Fitting a nanobody to the ATP-cone domain of NrdR

How do you cover a greasy patch that has charges around its edge? The site on the ATP-cone domain of NrdR, a transcriptional repressor from Thermosipho melanesiensis, poses that problem: its helices and loops set methionine, leucine and isoleucine beside lysine and glutamate. The structures and outcomes here are all computed predictions, untested at the bench.

The target: VFVVKKDGKREKFDRAKILNGVMKACEKTNVTLEEIEKLVDDVVNDVQKSGNLEILTLEIGKLVMEKLKKLNGVAYVRFASVYKDFREIDQ

The starting nanobody: EVQLAESGGGLVEPGGSLRLSCAASGRIRSINFMGWGRQAPGKQRELVATIFSSGGTIYVDSVKGRFTISRDNAKNTVYLQMNSLKPEDTAVYYCNANYKDYDGSTYFSWGQGTQVTVSS

Numbering is sequential along each chain, with no antibody scheme. Each mutant is made from, and compared with, the best design so far, called the working design.

1. Ile58, in the binder's CDR2, rests against the target's Cys26, Leu33 and Ile36. Does I58Q make the predicted association less stable? Yes, far less, and no reliable pose emerges. Glutamine probably brings a polar amide into a spot that suits hydrocarbon.

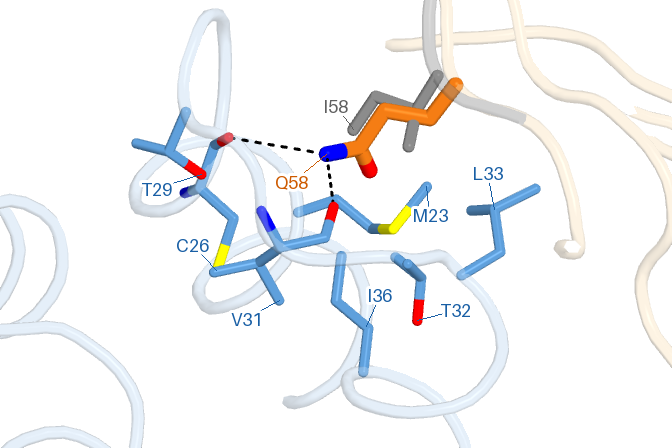
I58Q near the target's Met23, Cys26, Leu33 and Ile36, with the old side chain gray, the new one orange and target residues blue. The close-ups each come from a single predicted structure, whose polar contacts are dashed; a bond that most other predictions lack is treated as absent in the text.

2. Next door, the binder's Tyr59 only grazes the target's Thr32 and Leu33. Is modelled binding worse or better with Y59E? Much worse, with no convincing placement of the binder. Such light contact doesn't explain the loss, though the ring may help support CDR2.

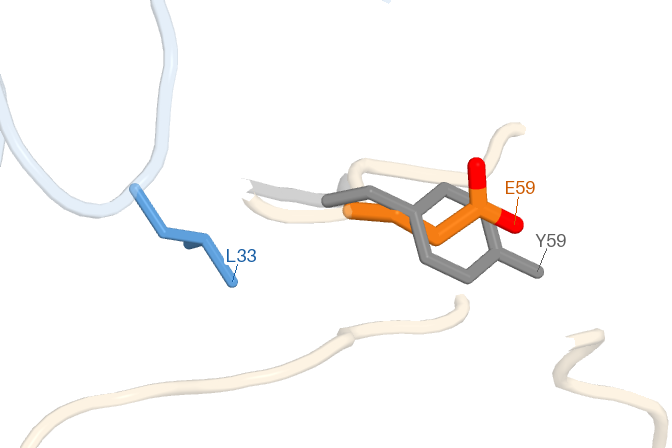
Y59E beside the target's Leu33.

3. Tyr107, in the binder's CDR3, just brushes the target's Ala16. Is Y107R predicted to strengthen or weaken binding? To strengthen it, so Arg107 enters the working design. Arginine touches Ala16 just as lightly, leaving the gain unexplained by contacts.

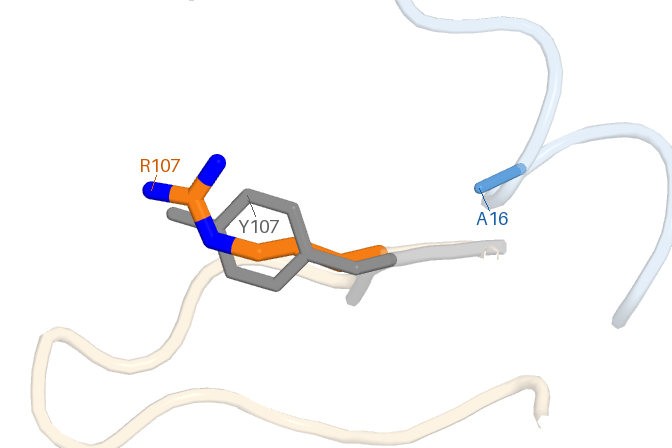
Y107R beside the target's Ala16.

4. The binder's CDR2 residue Phe52 lies across the target's Met23, Lys24 and Glu27. Does F52R make the computed complex less stable? Yes, by a wide margin, and the pose becomes uncertain. Arginine could in principle pair with Glu27, but a nonpolar cover for Met23 and the neighboring side-chain stems seems to matter more.

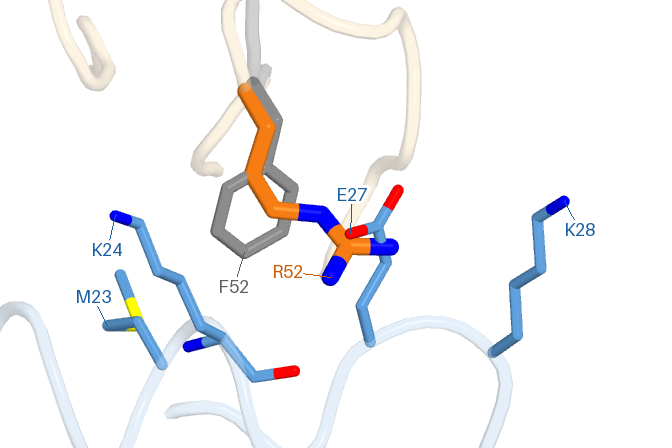
F52R laid onto the earlier design's pose, near the target's Met23, Lys24, Glu27 and Lys28.

5. Asn98, in the binder's CDR3, hydrogen-bonds to the backbone of the target's Ala16 and leans on its Asn20. Is predicted binding worse or better with N98Q? Far worse, with no trustworthy pose. Glutamine keeps the amide but adds a methylene, which may push it out of position for that bond.

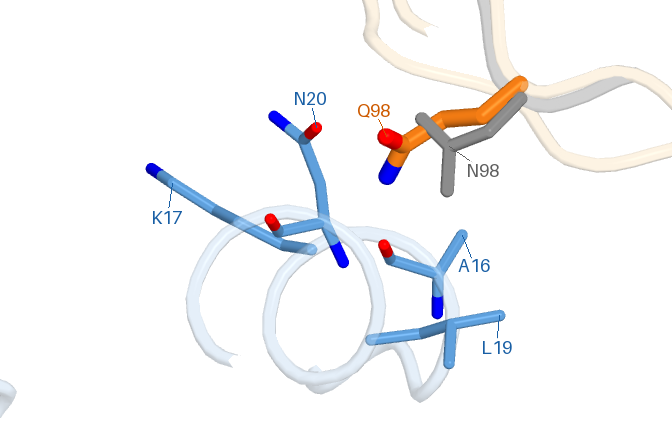
N98Q laid onto the earlier design's pose, near the target's Ala16, Lys17, Leu19 and Asn20.

6. Lys100, also in the binder's CDR3, makes no consistent contact with the target. Is K100S expected to strengthen or weaken binding? To weaken it greatly, and the binder finds no dependable position. The contacts offer no reason; an effect on the loop's shape is one possibility.

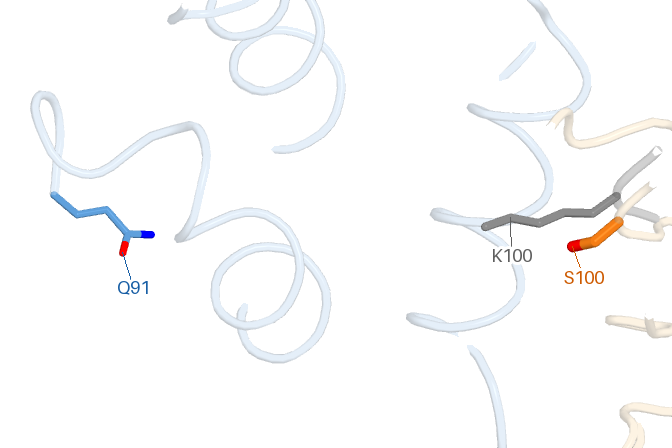
K100S with the target's Gln91.

7. In the current working design, the binder's Tyr59 makes a backbone-to-backbone hydrogen bond with the target's Leu33. Does Y59F make the modelled association less stable? No, it becomes more stable, and Phe59 is carried forward. The backbone bond persists, so contacts don't explain the gain. Taken with Y59E, this suggests the position favors a ring and has no need of a polar tip.

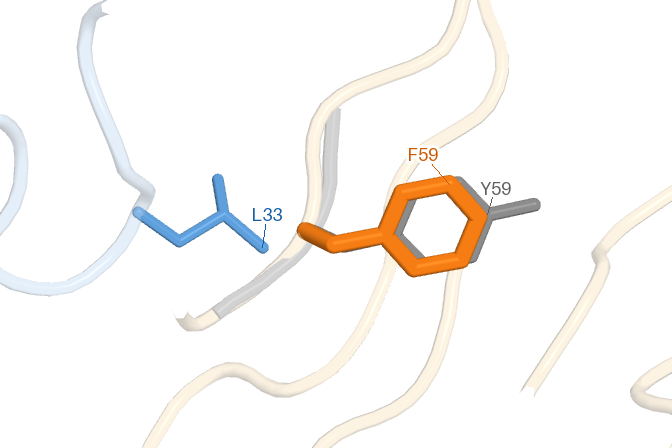
Y59F beside the target's Leu33.

8. The binder's CDR3 residue Phe108 sits against the target's Ala16 and Leu19. Is computed binding worse or better with F108P? Neither: it stays about the same, and the working design keeps Phe108. Proline only skims Ala16, while the binder's Ile58 picks up the target's Met23. That may offset the loss, or the ring may contribute little.

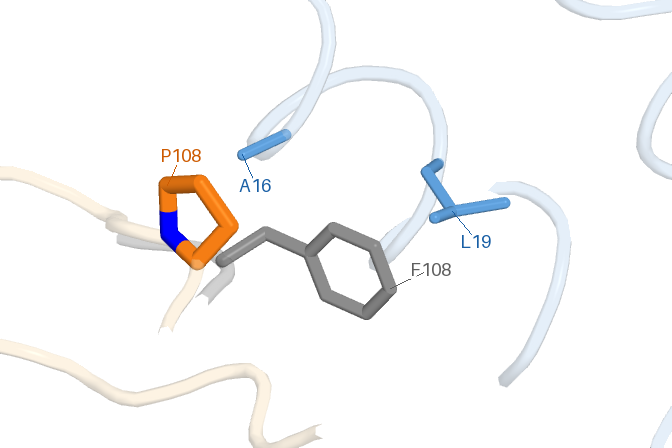
F108P near the target's Ala16 and Leu19.

9. Back to the binder's Asn98, with its bond to the target's Ala16 backbone and its contact with Asn20. Is N98H predicted to strengthen or weaken binding? To weaken it, so asparagine stays. Histidine still touches Asn20 and now hydrogen-bonds to it instead of Ala16. The binder's Leu47 gains the target's Leu19, but its Asn32, Phe33 and Thr50 lose the target's Asn20, Leu19 and Leu33, respectively. Like glutamine, histidine is probably too large to reproduce asparagine's geometry.

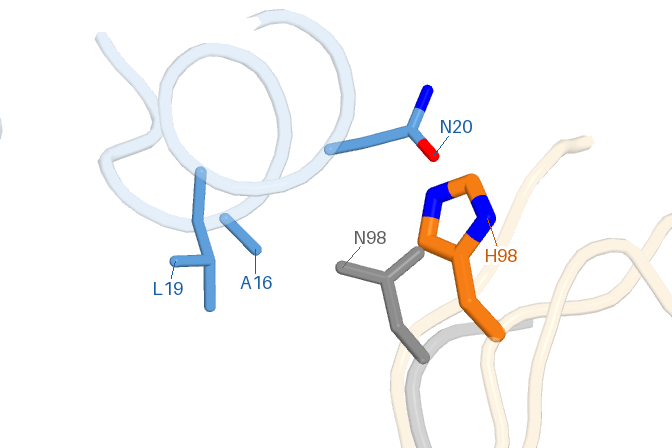
N98H near the target's Ala16, Leu19 and Asn20.

10. Gly56, in the binder's CDR2, makes only glancing contact with the target's Glu27. Does G56K make the predicted association less stable? Yes, much less, and no credible pose remains. Lysine near glutamate looks attractive, but glycine can adopt backbone angles that other residues find costly, and this loop may need them.

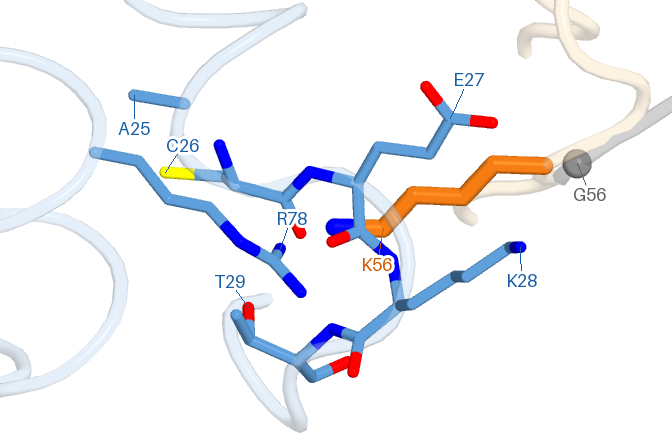
G56K laid onto the earlier design's pose, near the target's Cys26, Glu27, Lys28 and Arg78.

11. The binder's CDR1 residue Asn32 touches the target's Asn20, its Phe52 covers Met23, Lys24 and Glu27, and its Gly56 grazes Glu27. Is modelled binding worse or better with N32R/F52H/G56K? Far worse, without a reliable pose. G56K did that much on its own, so this mutant says little about the other two swaps.

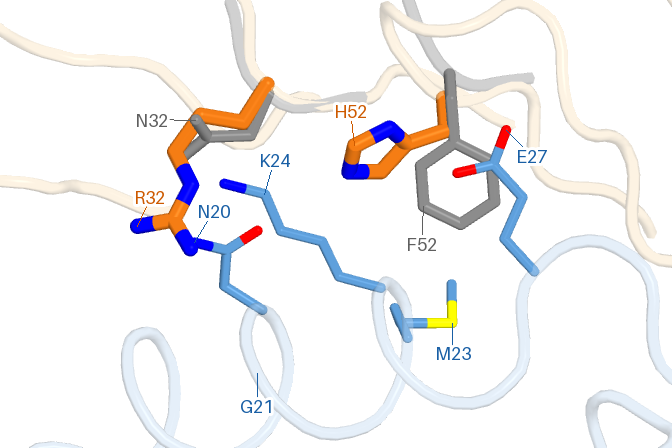
F52H and N32R laid onto the earlier design's pose, near the target's Asn20, Met23, Lys24 and Glu27.

12. Phe33, in the binder's CDR1, presses on the target's Leu19 and Met23. Is F33L predicted to strengthen or weaken binding? To weaken it sharply, leaving the pose unresolved. Leucine is also greasy, so the likely shortfall is the size and flat face of the ring.

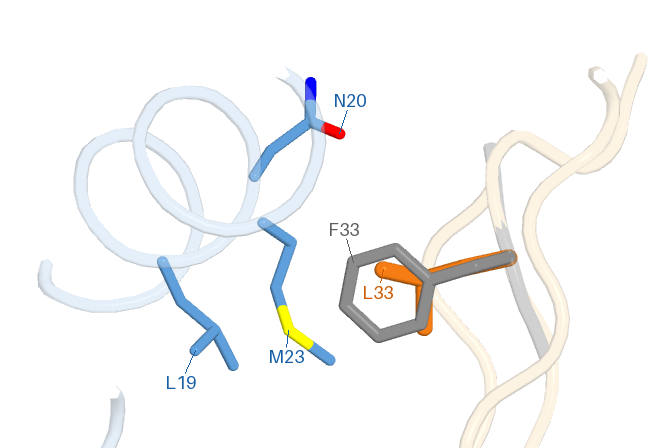
F33L laid onto the earlier design's pose, near the target's Leu19, Asn20 and Met23.

13. The binder's Ile58 now nestles among the target's Cys26, Thr32, Leu33 and Ile36. Does I58Y make the computed complex less stable? Yes, far less, and the binder cannot be placed with confidence. Tyrosine adds both bulk and a polar group, probably a poor match for this nonpolar hollow.

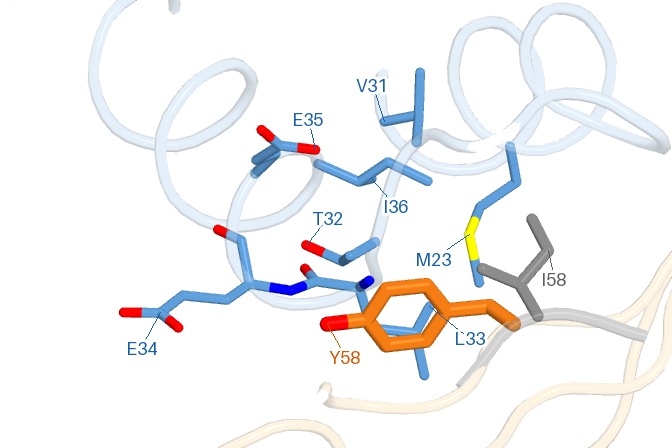
I58Y laid onto the earlier design's pose, near the target's Met23, Thr32, Leu33 and Ile36.

14. The binder's Phe52 covers the target's Met23, Lys24 and Glu27, its Ile58 meets Cys26, Thr32, Leu33 and Ile36, and its CDR3 residue Tyr102 has no lasting contact. Is predicted binding worse or better with F52L/I58L/Y102E? Better, and all three swaps join the working design. Leu52 keeps phenylalanine's partners. Leu58 holds Leu33 and Ile36 while trading Cys26 and Thr32 for Met23 and Glu27, and Glu102 makes no steady contact either. The leucines may fit more snugly around Met23, but no single swap can take the credit.

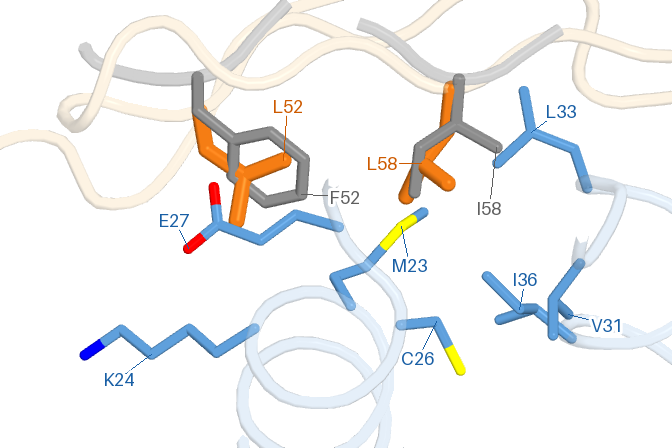
I58L and F52L near the target's Met23, Lys24, Cys26, Glu27, Leu33 and Ile36.

15. The binder's Leu58 touches the target's Met23, Glu27, Leu33 and Ile36. Is L58F expected to strengthen or weaken binding? To weaken it, so leucine stays. The ring keeps those partners and adds Cys26, and the backbone of the binder's Gly56 gains a hydrogen bond to Glu27. However, the binder's framework residue Leu47 loses its backbone bond to the target's Glu37, Leu52 leaves Lys24, and Asn98 no longer leans on Asn20. The extra bulk seems to nudge the rest of the interface out of place.

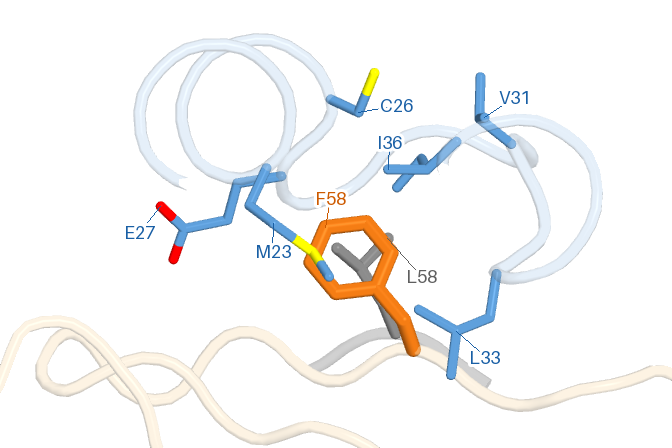
L58F near the target's Met23, Cys26, Glu27, Leu33 and Ile36.

16. Start again from the binder's Leu58, set against the target's Met23, Glu27, Leu33 and Ile36. Does L58Y make the modelled association less stable? Yes, much less. Tyrosine hydrogen-bonds to the target's backbone at Met23, Cys26 and Glu27, and packs against Met23, Cys26, Leu33 and Ile36. The binder's Val60 meets the target's Glu34, and its Asp61 bonds to Glu34 through backbone while bringing like charges close. The Leu47 bond to Glu37 disappears, as do the binder's Thr50 contact with Leu33 and Leu52 contact with Lys24. The new bonds apparently cannot pay for a shifted fit and possible repulsion.

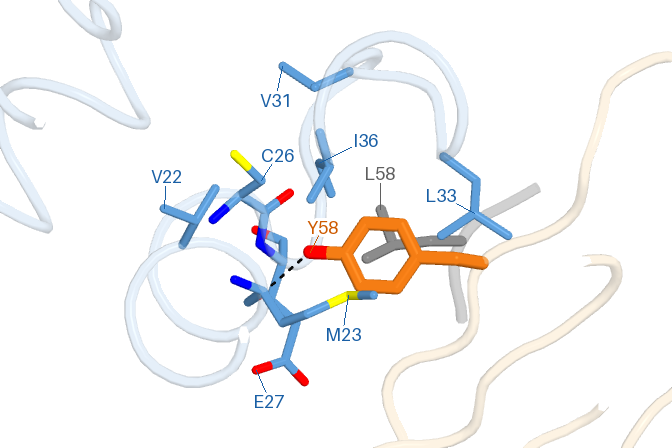
L58Y near the target's Met23, Cys26, Glu27, Leu33 and Ile36.

17. The binder's Leu52 spans the target's Met23, Lys24 and Glu27. Is computed binding worse or better with L52A? Far worse, and no pose is convincing. A lone methyl group is probably too short to cover that surface.

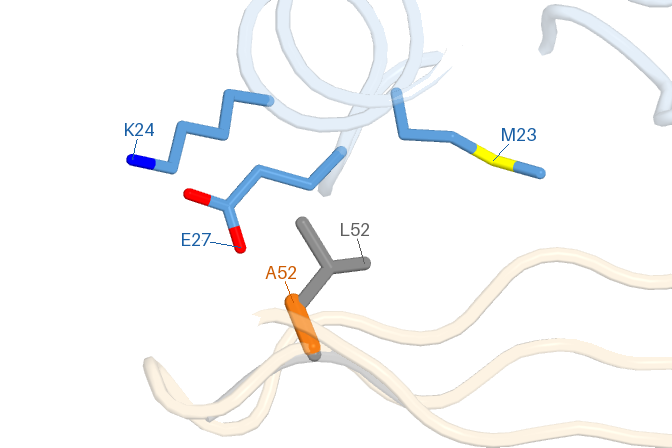
L52A laid onto the earlier design's pose, near the target's Met23, Lys24 and Glu27.

18. Histidine offers a ring where the binder's Leu52 meets the target's Met23, Lys24 and Glu27. Is L52H predicted to strengthen or weaken binding? To weaken it greatly, again with no dependable pose. Since phenylalanine and leucine both serve here while arginine, alanine and histidine do not, the position appears to need nonpolar bulk.

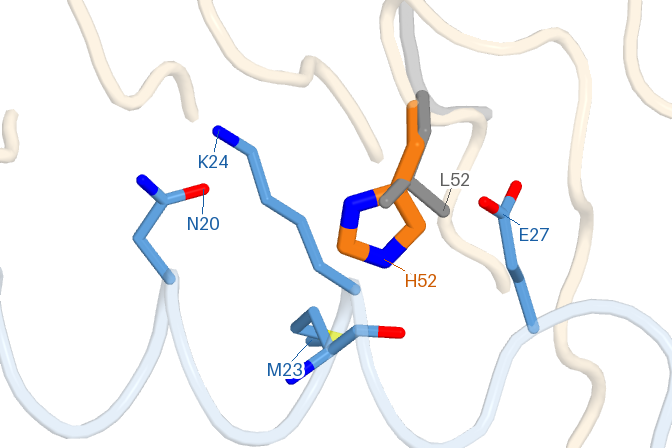
L52H laid onto the earlier design's pose, near the target's Asn20, Met23, Lys24 and Glu27.

The best design overall is mutant 14, which carries F52L/I58L/Y59F/Y102E/Y107R. It is predicted to bind far better than the starting nanobody, with a confidently modelled interface.

Its sequence: EVQLAESGGGLVEPGGSLRLSCAASGRIRSINFMGWGRQAPGKQRELVATILSSGGTLFVDSVKGRFTISRDNAKNTVYLQMNSLKPEDTAVYYCNANYKDEDGSTRFSWGQGTQVTVSS

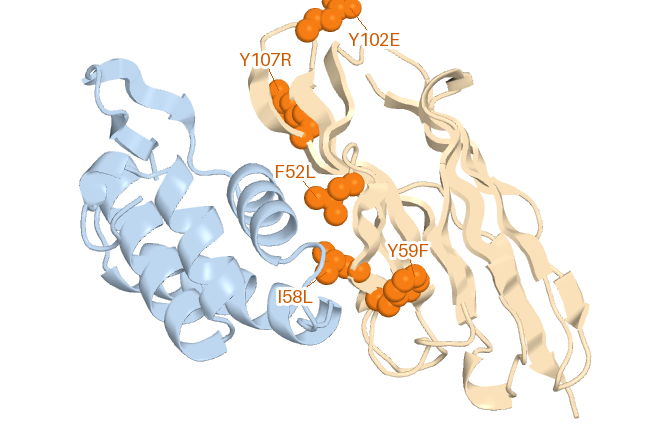
The whole final complex, with the target pale blue, the binder pale orange and side chains that differ from the start as orange spheres.

So what does this target want? The predictions favor nonpolar side chains of the right size around its Met23, Leu19, Leu33 and Ile36. On the binder, that means phenylalanine at 33, leucine or phenylalanine at 52, and leucine or isoleucine at 58. They also favor asparagine at 98 for the bond to the target's Ala16 backbone, phenylalanine at 59, glycine at 56 and, for reasons the contacts leave open, lysine at 100 and arginine at 107. Position 108 tolerates proline. The binder's Leu47, Thr50, Ser54 and Thr106 also meet the target, with Ser54 hydrogen-bonding to Glu27, but were never varied.

The predictions argue against small or polar residues at 52, rings or an amide at 58, glutamate at 59, larger residues at 98, and positive charge at 52 or 56 despite the nearby Glu27. At this site, they reward a close fit over extra contacts that displace existing ones.